# Shaping a Nanobody Against an S24 Family Peptidase

The target is an S24 family peptidase from Pantoea dispersa, or possibly one domain of it.

Target sequence: MAKGKLMGFPSPAQDYVERQISLDELCITRPSATYFMRSDSHYPAVGILKNSLLVVDSSVRPVNGSLVIASHEGQLFICRLKLSPVASLISLEDCRVLSRFDDGQADEIFGVITYIVSNTAGI

Starting nanobody: QVQLQESGGGLVQPGGSLRLSCAASGLTFSPNLMSWYRQAPGKERELVATTYVESGSTQYADSVKGRFTISRDNAKNTVSLQMNSLKPEDTAVYYCNLVGIEDGWIANYWGQGTQVTVSS

Modelled complex:
Amino acid sequence: MAKGKLMGFPSPAQDYVERQISLDELCITRPSATYFMRSDSHYPAVGILKNSLLVVDSSVRPVNGSLVIASHEGQLFICRLKLSPVASLISLEDCRVLSRFDDGQADEIFGVITYIVSNTAGI
Amino acid sequence: QVQLQESGGGLVQPGGSLRLSCAASGLTFSPNLMSWYRQAPGKERELVATTYVESGSTQYADSVKGRFTISRDNAKNTVSLQMNSLKPEDTAVYYCNLVGIEDGWIANYWGQGTQVTVSS
């Protein structure tokens, strides 16, 4: 390490080598389990703008508070998983319980949203 | 290009039966969800039945439970809806719907619809 560069004045350009960032390498851990969709709505409480790219990983185990893609009544939607007191899918539109997993209706989680990519420039 | 084509609609008397079929052509992926929806004149499109391909779970609208049965043939990528004890309230255009992952993207396809009319 050439010194405490992160705390000082601008360093000479030759003292820094920025690693190239690849969104594929950052966002796609398991390509065979990763898929994409676009949000058709704004969900500002979770940082989603309309047309945001959602990176979904079906191999990630959902936990309490996970943002998931789940089926309900034959369609897919973005919801939050709440595990307590009863494992439930929570609507992002109105924060109501959309589905409870102890109810005999078998809505399914298709994957965990791991990344949201939003274009703030309007395209 | 994926295309869904419904068949089996028609005119039937109350208490009768119909079987709808939905054939998928151009399908290059295995679907995750296959569903039937219906839309009556002046009403919103509503879910009738869904089958989850991997788990085999099914869901039905309350208004059709016990009368309608969704089934699927994995080998042919077809989904069917057996409709028994038909009522005038079941009169609608019935749509096939397929949801899956195509080339890494969520894909959602709809058929053109088939008319079911229940009338004496």

The target's site combines hydrophobic strand residues (F36, M37, L76, F110), polar or charged strand residues (R38, N51, S71, Q75) and acidic loop residues (D40, E73, E108). All structures and outcomes here are computed rather than measured.

Each round makes substitutions in the reference, the best design so far. Residues belong to the binder unless marked as the target's.

## Round 1

Q: What does I101Y do to affinity?

A: It sharply lowers predicted affinity. I101 in CDR3 rests against target Y35. The bulkier tyrosine may not fit, though the variant cannot be placed reliably.

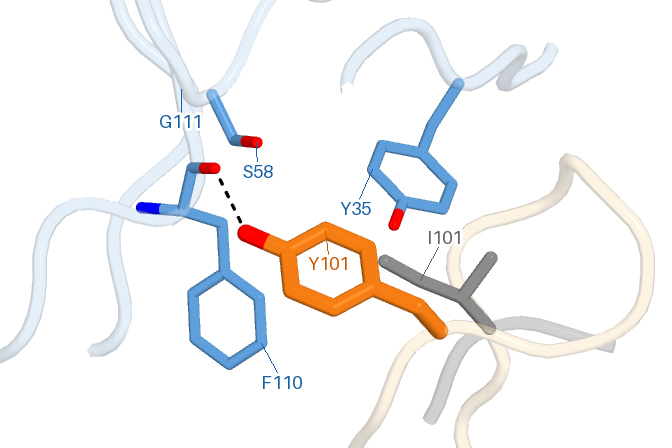
I101Y near target Y35 and F110, with the old side chain gray, the new one orange and target residues blue. In every panel, a dashed line is a polar contact in that particular model; a bond that most other predictions lack is treated as absent in the text.

## Round 2

Q: Does L33A/I106G improve binding?

A: No, predicted binding weakens. L33 in CDR1 touches target S71 and F110, while I106 in CDR3 meets target Y35, M37 and L76 and pairs backbones with target F36. The variant's pose is uncertain, but both truncations probably remove hydrophobic contact.

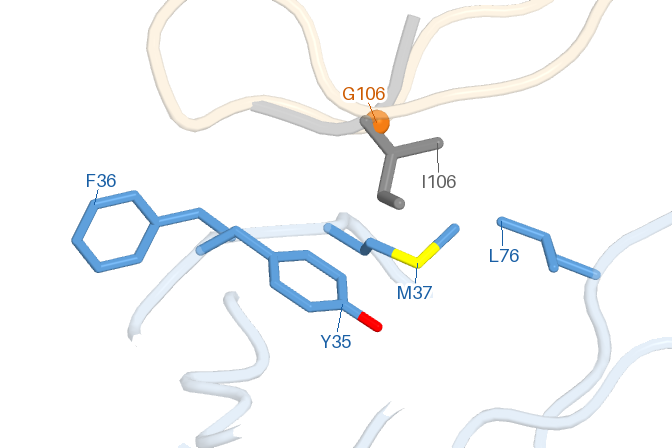
I106G beside target Y35, F36, M37 and L76.

## Round 3

Q: Does L33R/T50I bring a gain in affinity?

A: No, modelled affinity falls steeply, and no dependable pose emerges. Arginine may bury a charge beside target F110, and isoleucine may crowd target G74, where T50 of CDR2 sits.

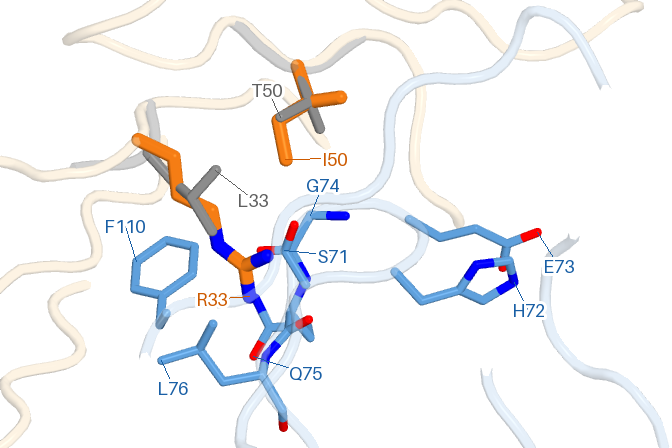
L33R/T50I laid onto the earlier pose, near target S71, G74 and F110.

## Round 4

Q: How does L33W affect affinity?

A: Predicted affinity drops greatly. The new contacts are uncertain, but this lone substitution suggests that the space by target S71 and F110 suits leucine better than a broad indole ring.

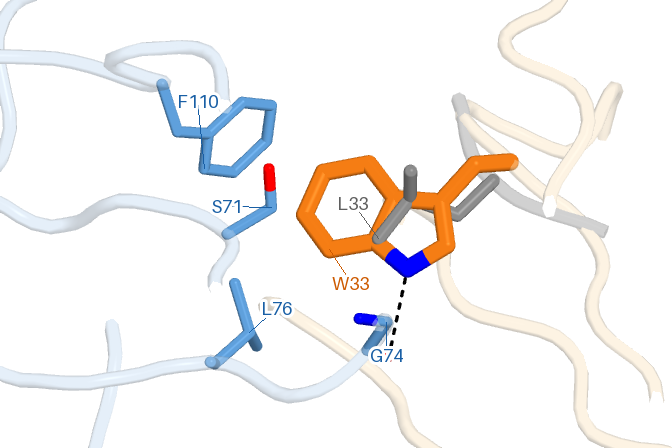
L33W among target S71, G74, L76 and F110.

## Round 5

Q: Is L33Y/S35R an improvement?

A: No, a large regression is predicted, without a trustworthy pose. S35 in CDR1 only grazes target G74, so two larger side chains here may hold the surfaces apart.

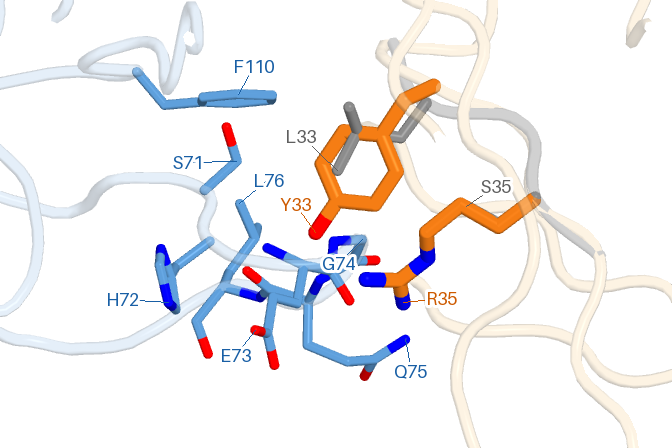
L33Y/S35R laid onto the earlier pose, near target S71, G74 and Q75.

## Round 6

Q: Does L33F/V99A increase affinity?

A: No, computed affinity is much lower. V99 in CDR3 lies against target L76. Alanine may leave a gap while phenylalanine crowds position 33, although no clear pose supports either explanation.

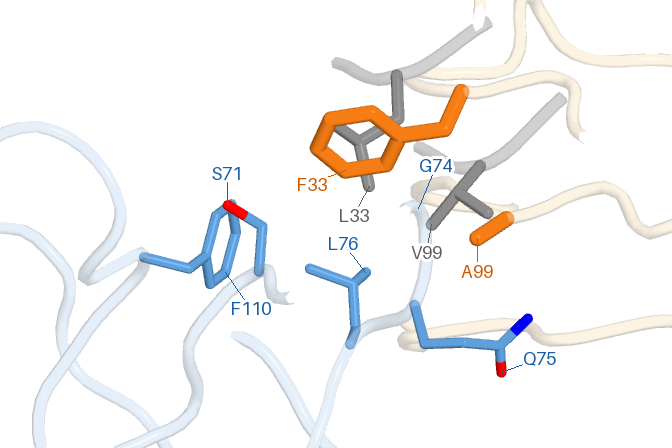
L33F/V99A near target S71, L76 and F110.

## Round 7

Q: What does G104F/W105R do to affinity?

A: It raises predicted affinity, and this CDR3 variant becomes the reference. Before the change, W105 covers target F36, M37 and L53, and G104 makes a backbone hydrogen bond with target F36. Now F104 covers target F36 and M37, pairing its backbone with target R38.

R105 forms a salt bridge with target D40, hydrogen-bonds to target N51 and lies along target R38 despite their like charges. The pair seems to preserve hydrophobic contact while adding polar partners, though neither substitution can be credited alone. Elsewhere, P31 gains target Y35 and F110, and S57 bonds to target E108.

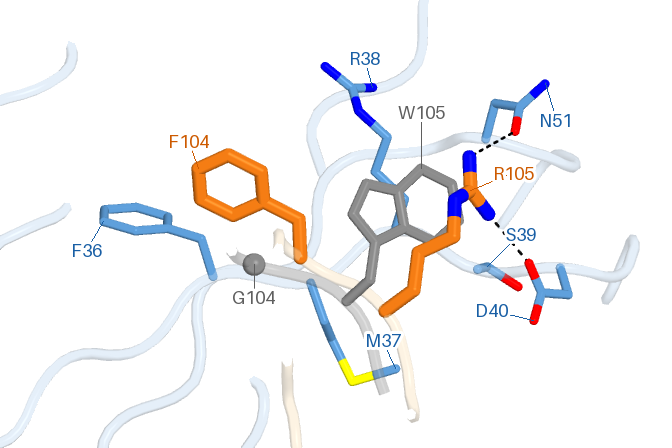
G104F/W105R near target F36, M37, R38, D40 and N51, with the old binder laid onto the new pose.

## Round 8

Q: Does L33Y/T58Y improve binding?

A: No, predicted binding is far worse. Position 33 trades target G74 and F110 for target S71 and L76, while position 58 in CDR2 just brushes target A106 either way. Y52 also loses target F110, suggesting that the ring at 33 disturbs its neighbours.

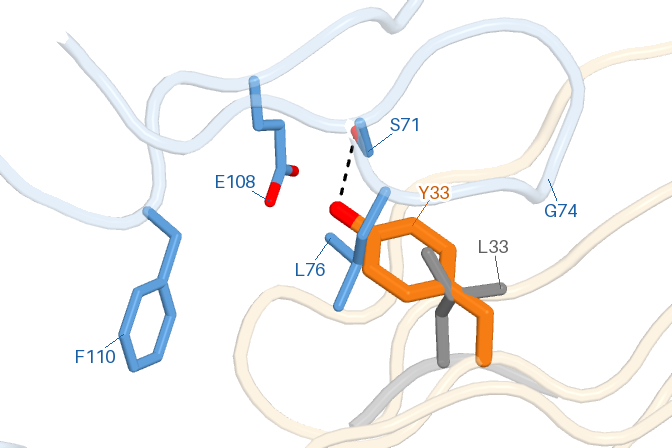
L33Y among target S71, G74, L76 and F110.

## Round 9

Q: Does L33T/G100Y bring a gain in affinity?

A: No, modelled affinity declines sharply. T33 hydrogen-bonds to the backbone of target G74 but gives up leucine's packing, plausibly a poor exchange. G100 in CDR3 skims target L76, whereas Y100 finds no lasting partner.

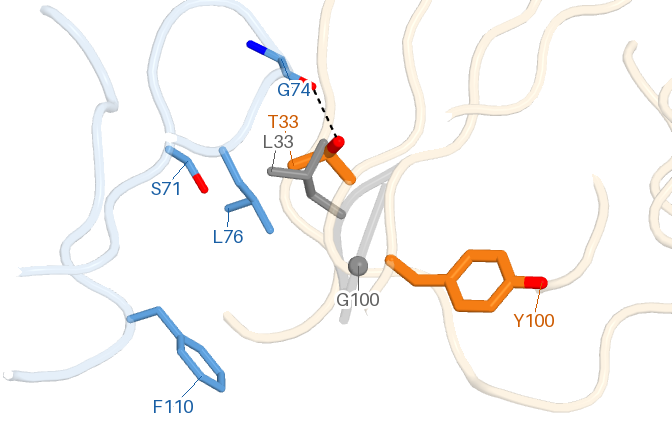
L33T/G100Y near target G74, L76 and F110.

## Round 10

Q: How does P31E/Y52L affect affinity?

A: It greatly lowers predicted affinity. Glutamate in CDR1 loses proline's contacts with target Y35 and F110. In CDR2, L52 still touches target E108 but cannot make tyrosine's hydrogen bonds to target S71 and the backbone of target A106. Either loss could matter.

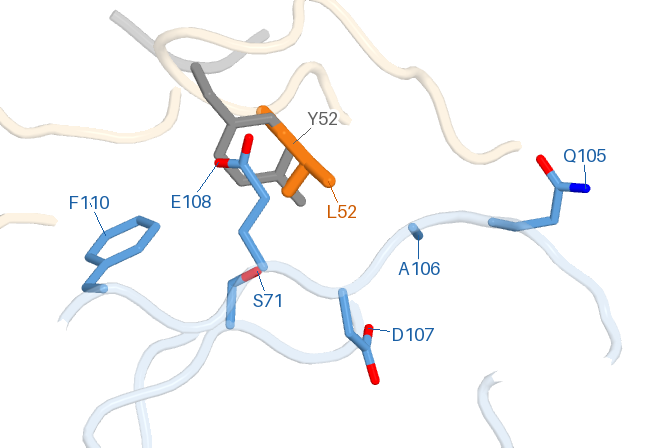
Y52L near target S71, A106, E108 and F110.

## Round 11

Q: Is L33R/S35T an improvement?

A: No, computed binding is much weaker, and the pose is unresolved. Threonine adds only a methyl group near target G74, so the likelier cause is arginine's charge beside target F110.

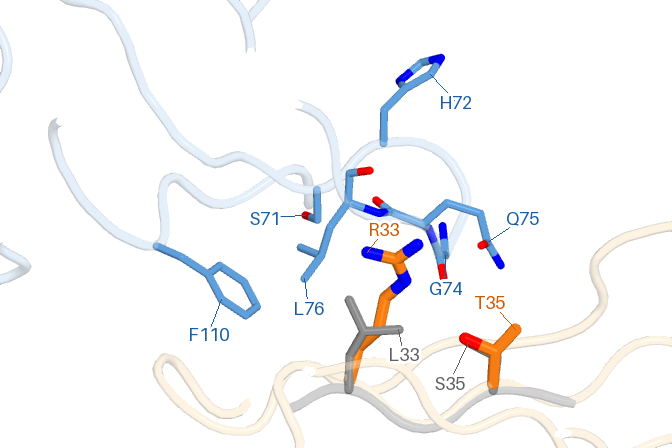
L33R/S35T laid onto the earlier pose, near target G74, L76 and F110.

## Round 12

Q: Does P31A/S57D increase affinity?

A: No, expected affinity falls heavily. Alanine loses contact with target Y35 and F110. In CDR2, aspartate replaces serine's hydrogen bond to target E108 with a nearby negative charge, which probably repels it.

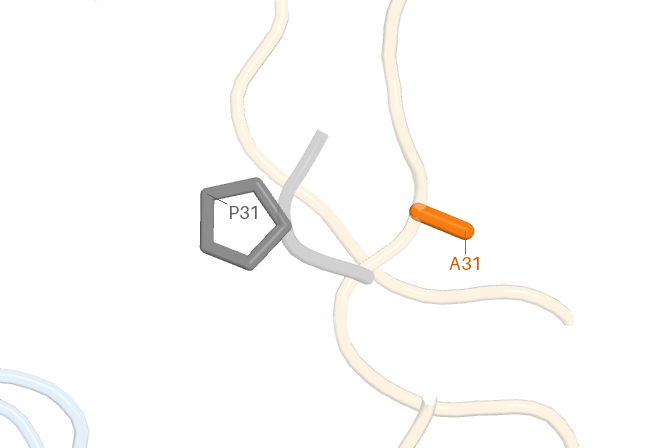
P31A, with the old binder laid onto the new pose and no target residue close enough to draw.

## Round 13

Q: What does F104K/N108L do to affinity?

A: It markedly lowers predicted affinity, leaving the placement in doubt. Lysine is presumably a poorer cover for target F36 and M37, and leucine cannot reproduce the hydrogen bond from N108 in CDR3 to target Q75.

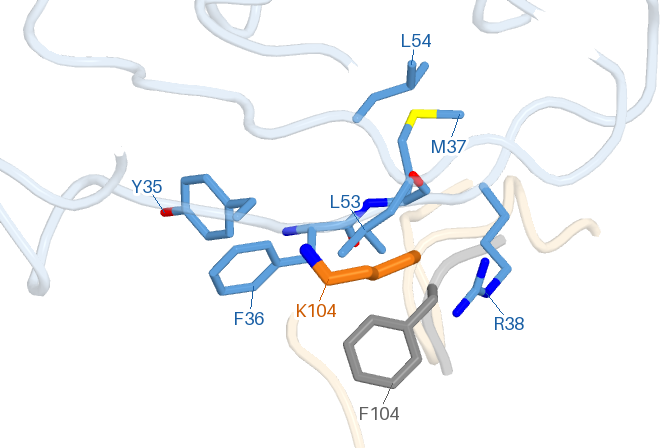
F104K laid onto the earlier pose, near target F36, M37 and R38.

## Round 14

Q: Does G100E improve binding?

A: No, a regression is predicted. Glutamate finds no stable partner, P31 loses target Y35 and F110, and F104 loses target M37. Although N32 and L33 gain contacts, glycine's flexibility may suit this loop better.

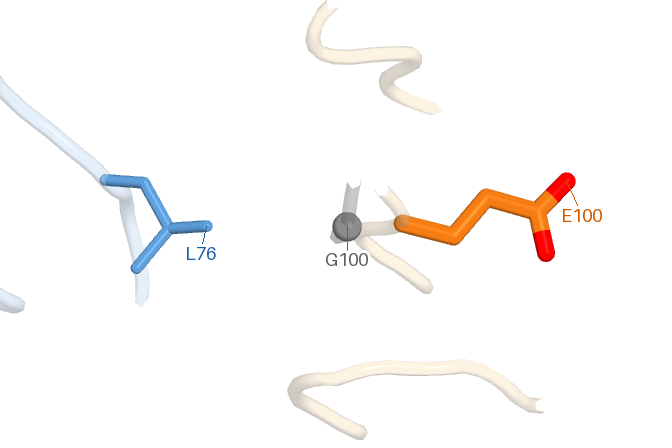
G100E beside target L76.

## Round 15

Q: Is S55R a gain-of-affinity substitution?

A: No, predicted affinity is essentially unchanged. In CDR2, serine's hydrogen bond to target E108 becomes a salt bridge, and arginine also bonds to the backbone of target I109. The cost of desolvating and ordering a long side chain may cancel the benefit. The reference keeps S55.

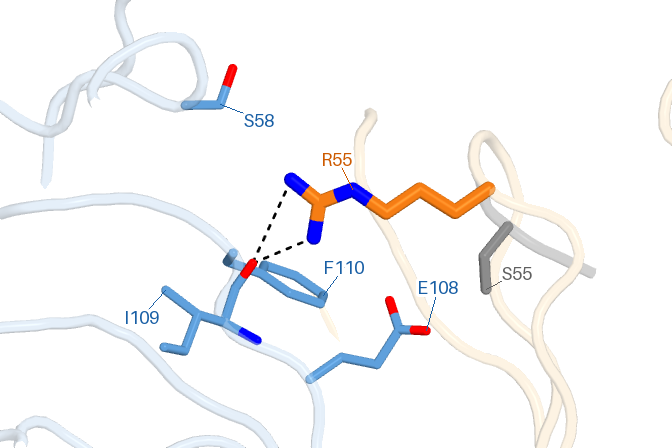
S55R near target E108 and I109.

## Round 16

Q: How does S30P/N32L affect affinity?

A: Predicted affinity rises, and both CDR1 substitutions join the reference. P30 loses serine's faint touch on target Y35, while L32 grazes target F110, as asparagine does, plus target L76. L33 gains target Q75 and L76 as P31 loses its aromatic partners. Similar shifts accompany G100E, so contacts alone do not explain the gain.

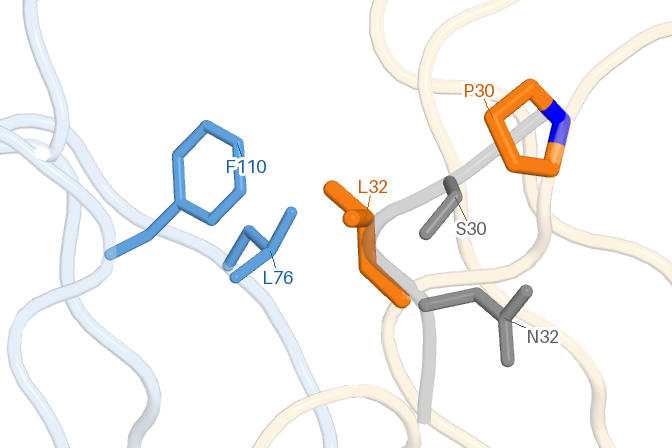
S30P/N32L with target L76 and F110.

## Round 17

Q: Is E54P an improvement?

A: Yes, modelled binding improves, making this the reference. E54 in CDR2 scarcely reaches target Y35, and proline makes no persistent contact. I101 gains target F110, while Y52 loses its hydrogen bond to target S71. The benefit may be indirect, from stiffening the loop or removing a charge near an acidic surface.

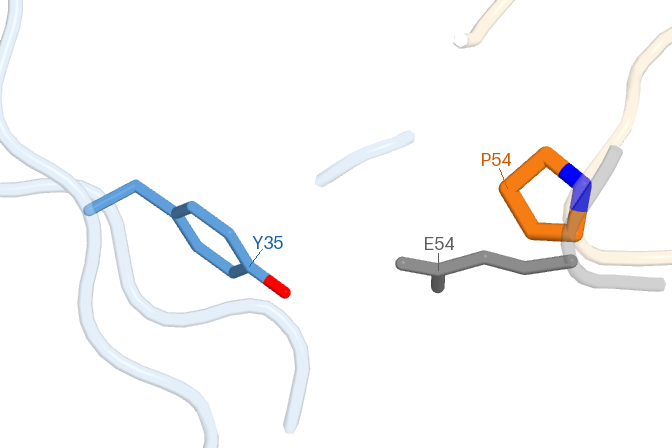
E54P with target Y35.

## What this target wants

The best design carries S30P/N32L/E54P/G104F/W105R. It is predicted to bind far better than the starting nanobody, with a confidently modelled interface.

Final sequence: QVQLQESGGGLVQPGGSLRLSCAASGLTFPPLLMSWYRQAPGKERELVATTYVPSGSTQYADSVKGRFTISRDNAKNTVSLQMNSLKPEDTAVYYCNLVGIEDFRIANYWGQGTQVTVSS

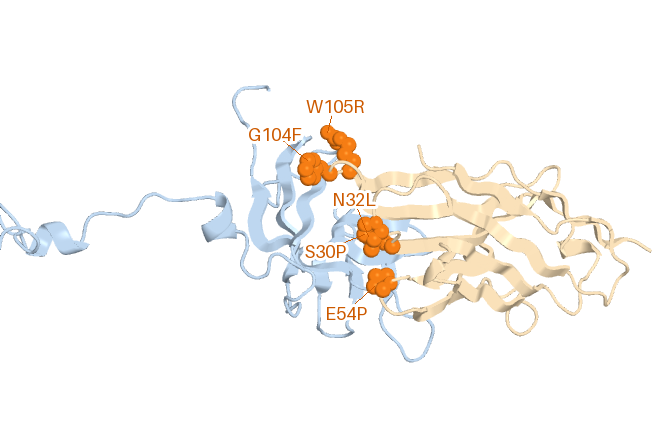
The final complex, with the target pale blue, the binder pale orange and changed side chains as orange spheres.

The predictions favor a hydrophobic centre of moderately sized side chains: L33 and V99 on target L76, I101 on target M37 and F110, and I106 on target M37 and L76. Beside it, they favor aromatic F104 over target F36 and M37, together with positively charged R105 reaching target D40 and N51.

Around this centre, the favored design keeps hydrogen-bonding groups: Y37, N97 and N108 for target Q75, and S55 and S57 for target E108, against which Y52 also rests. Position 55 tolerates arginine. Proline is favored at 54, and at 30 together with L32, perhaps for loop shape.

The predictions disfavor tryptophan at 33, tyrosine at 101 and glutamate at 100. Paired substitutions also argue, less directly, against other replacements of L33, trimming V99 or I106, giving up the polar groups of Y52 or N108, and placing an acid beside target E108.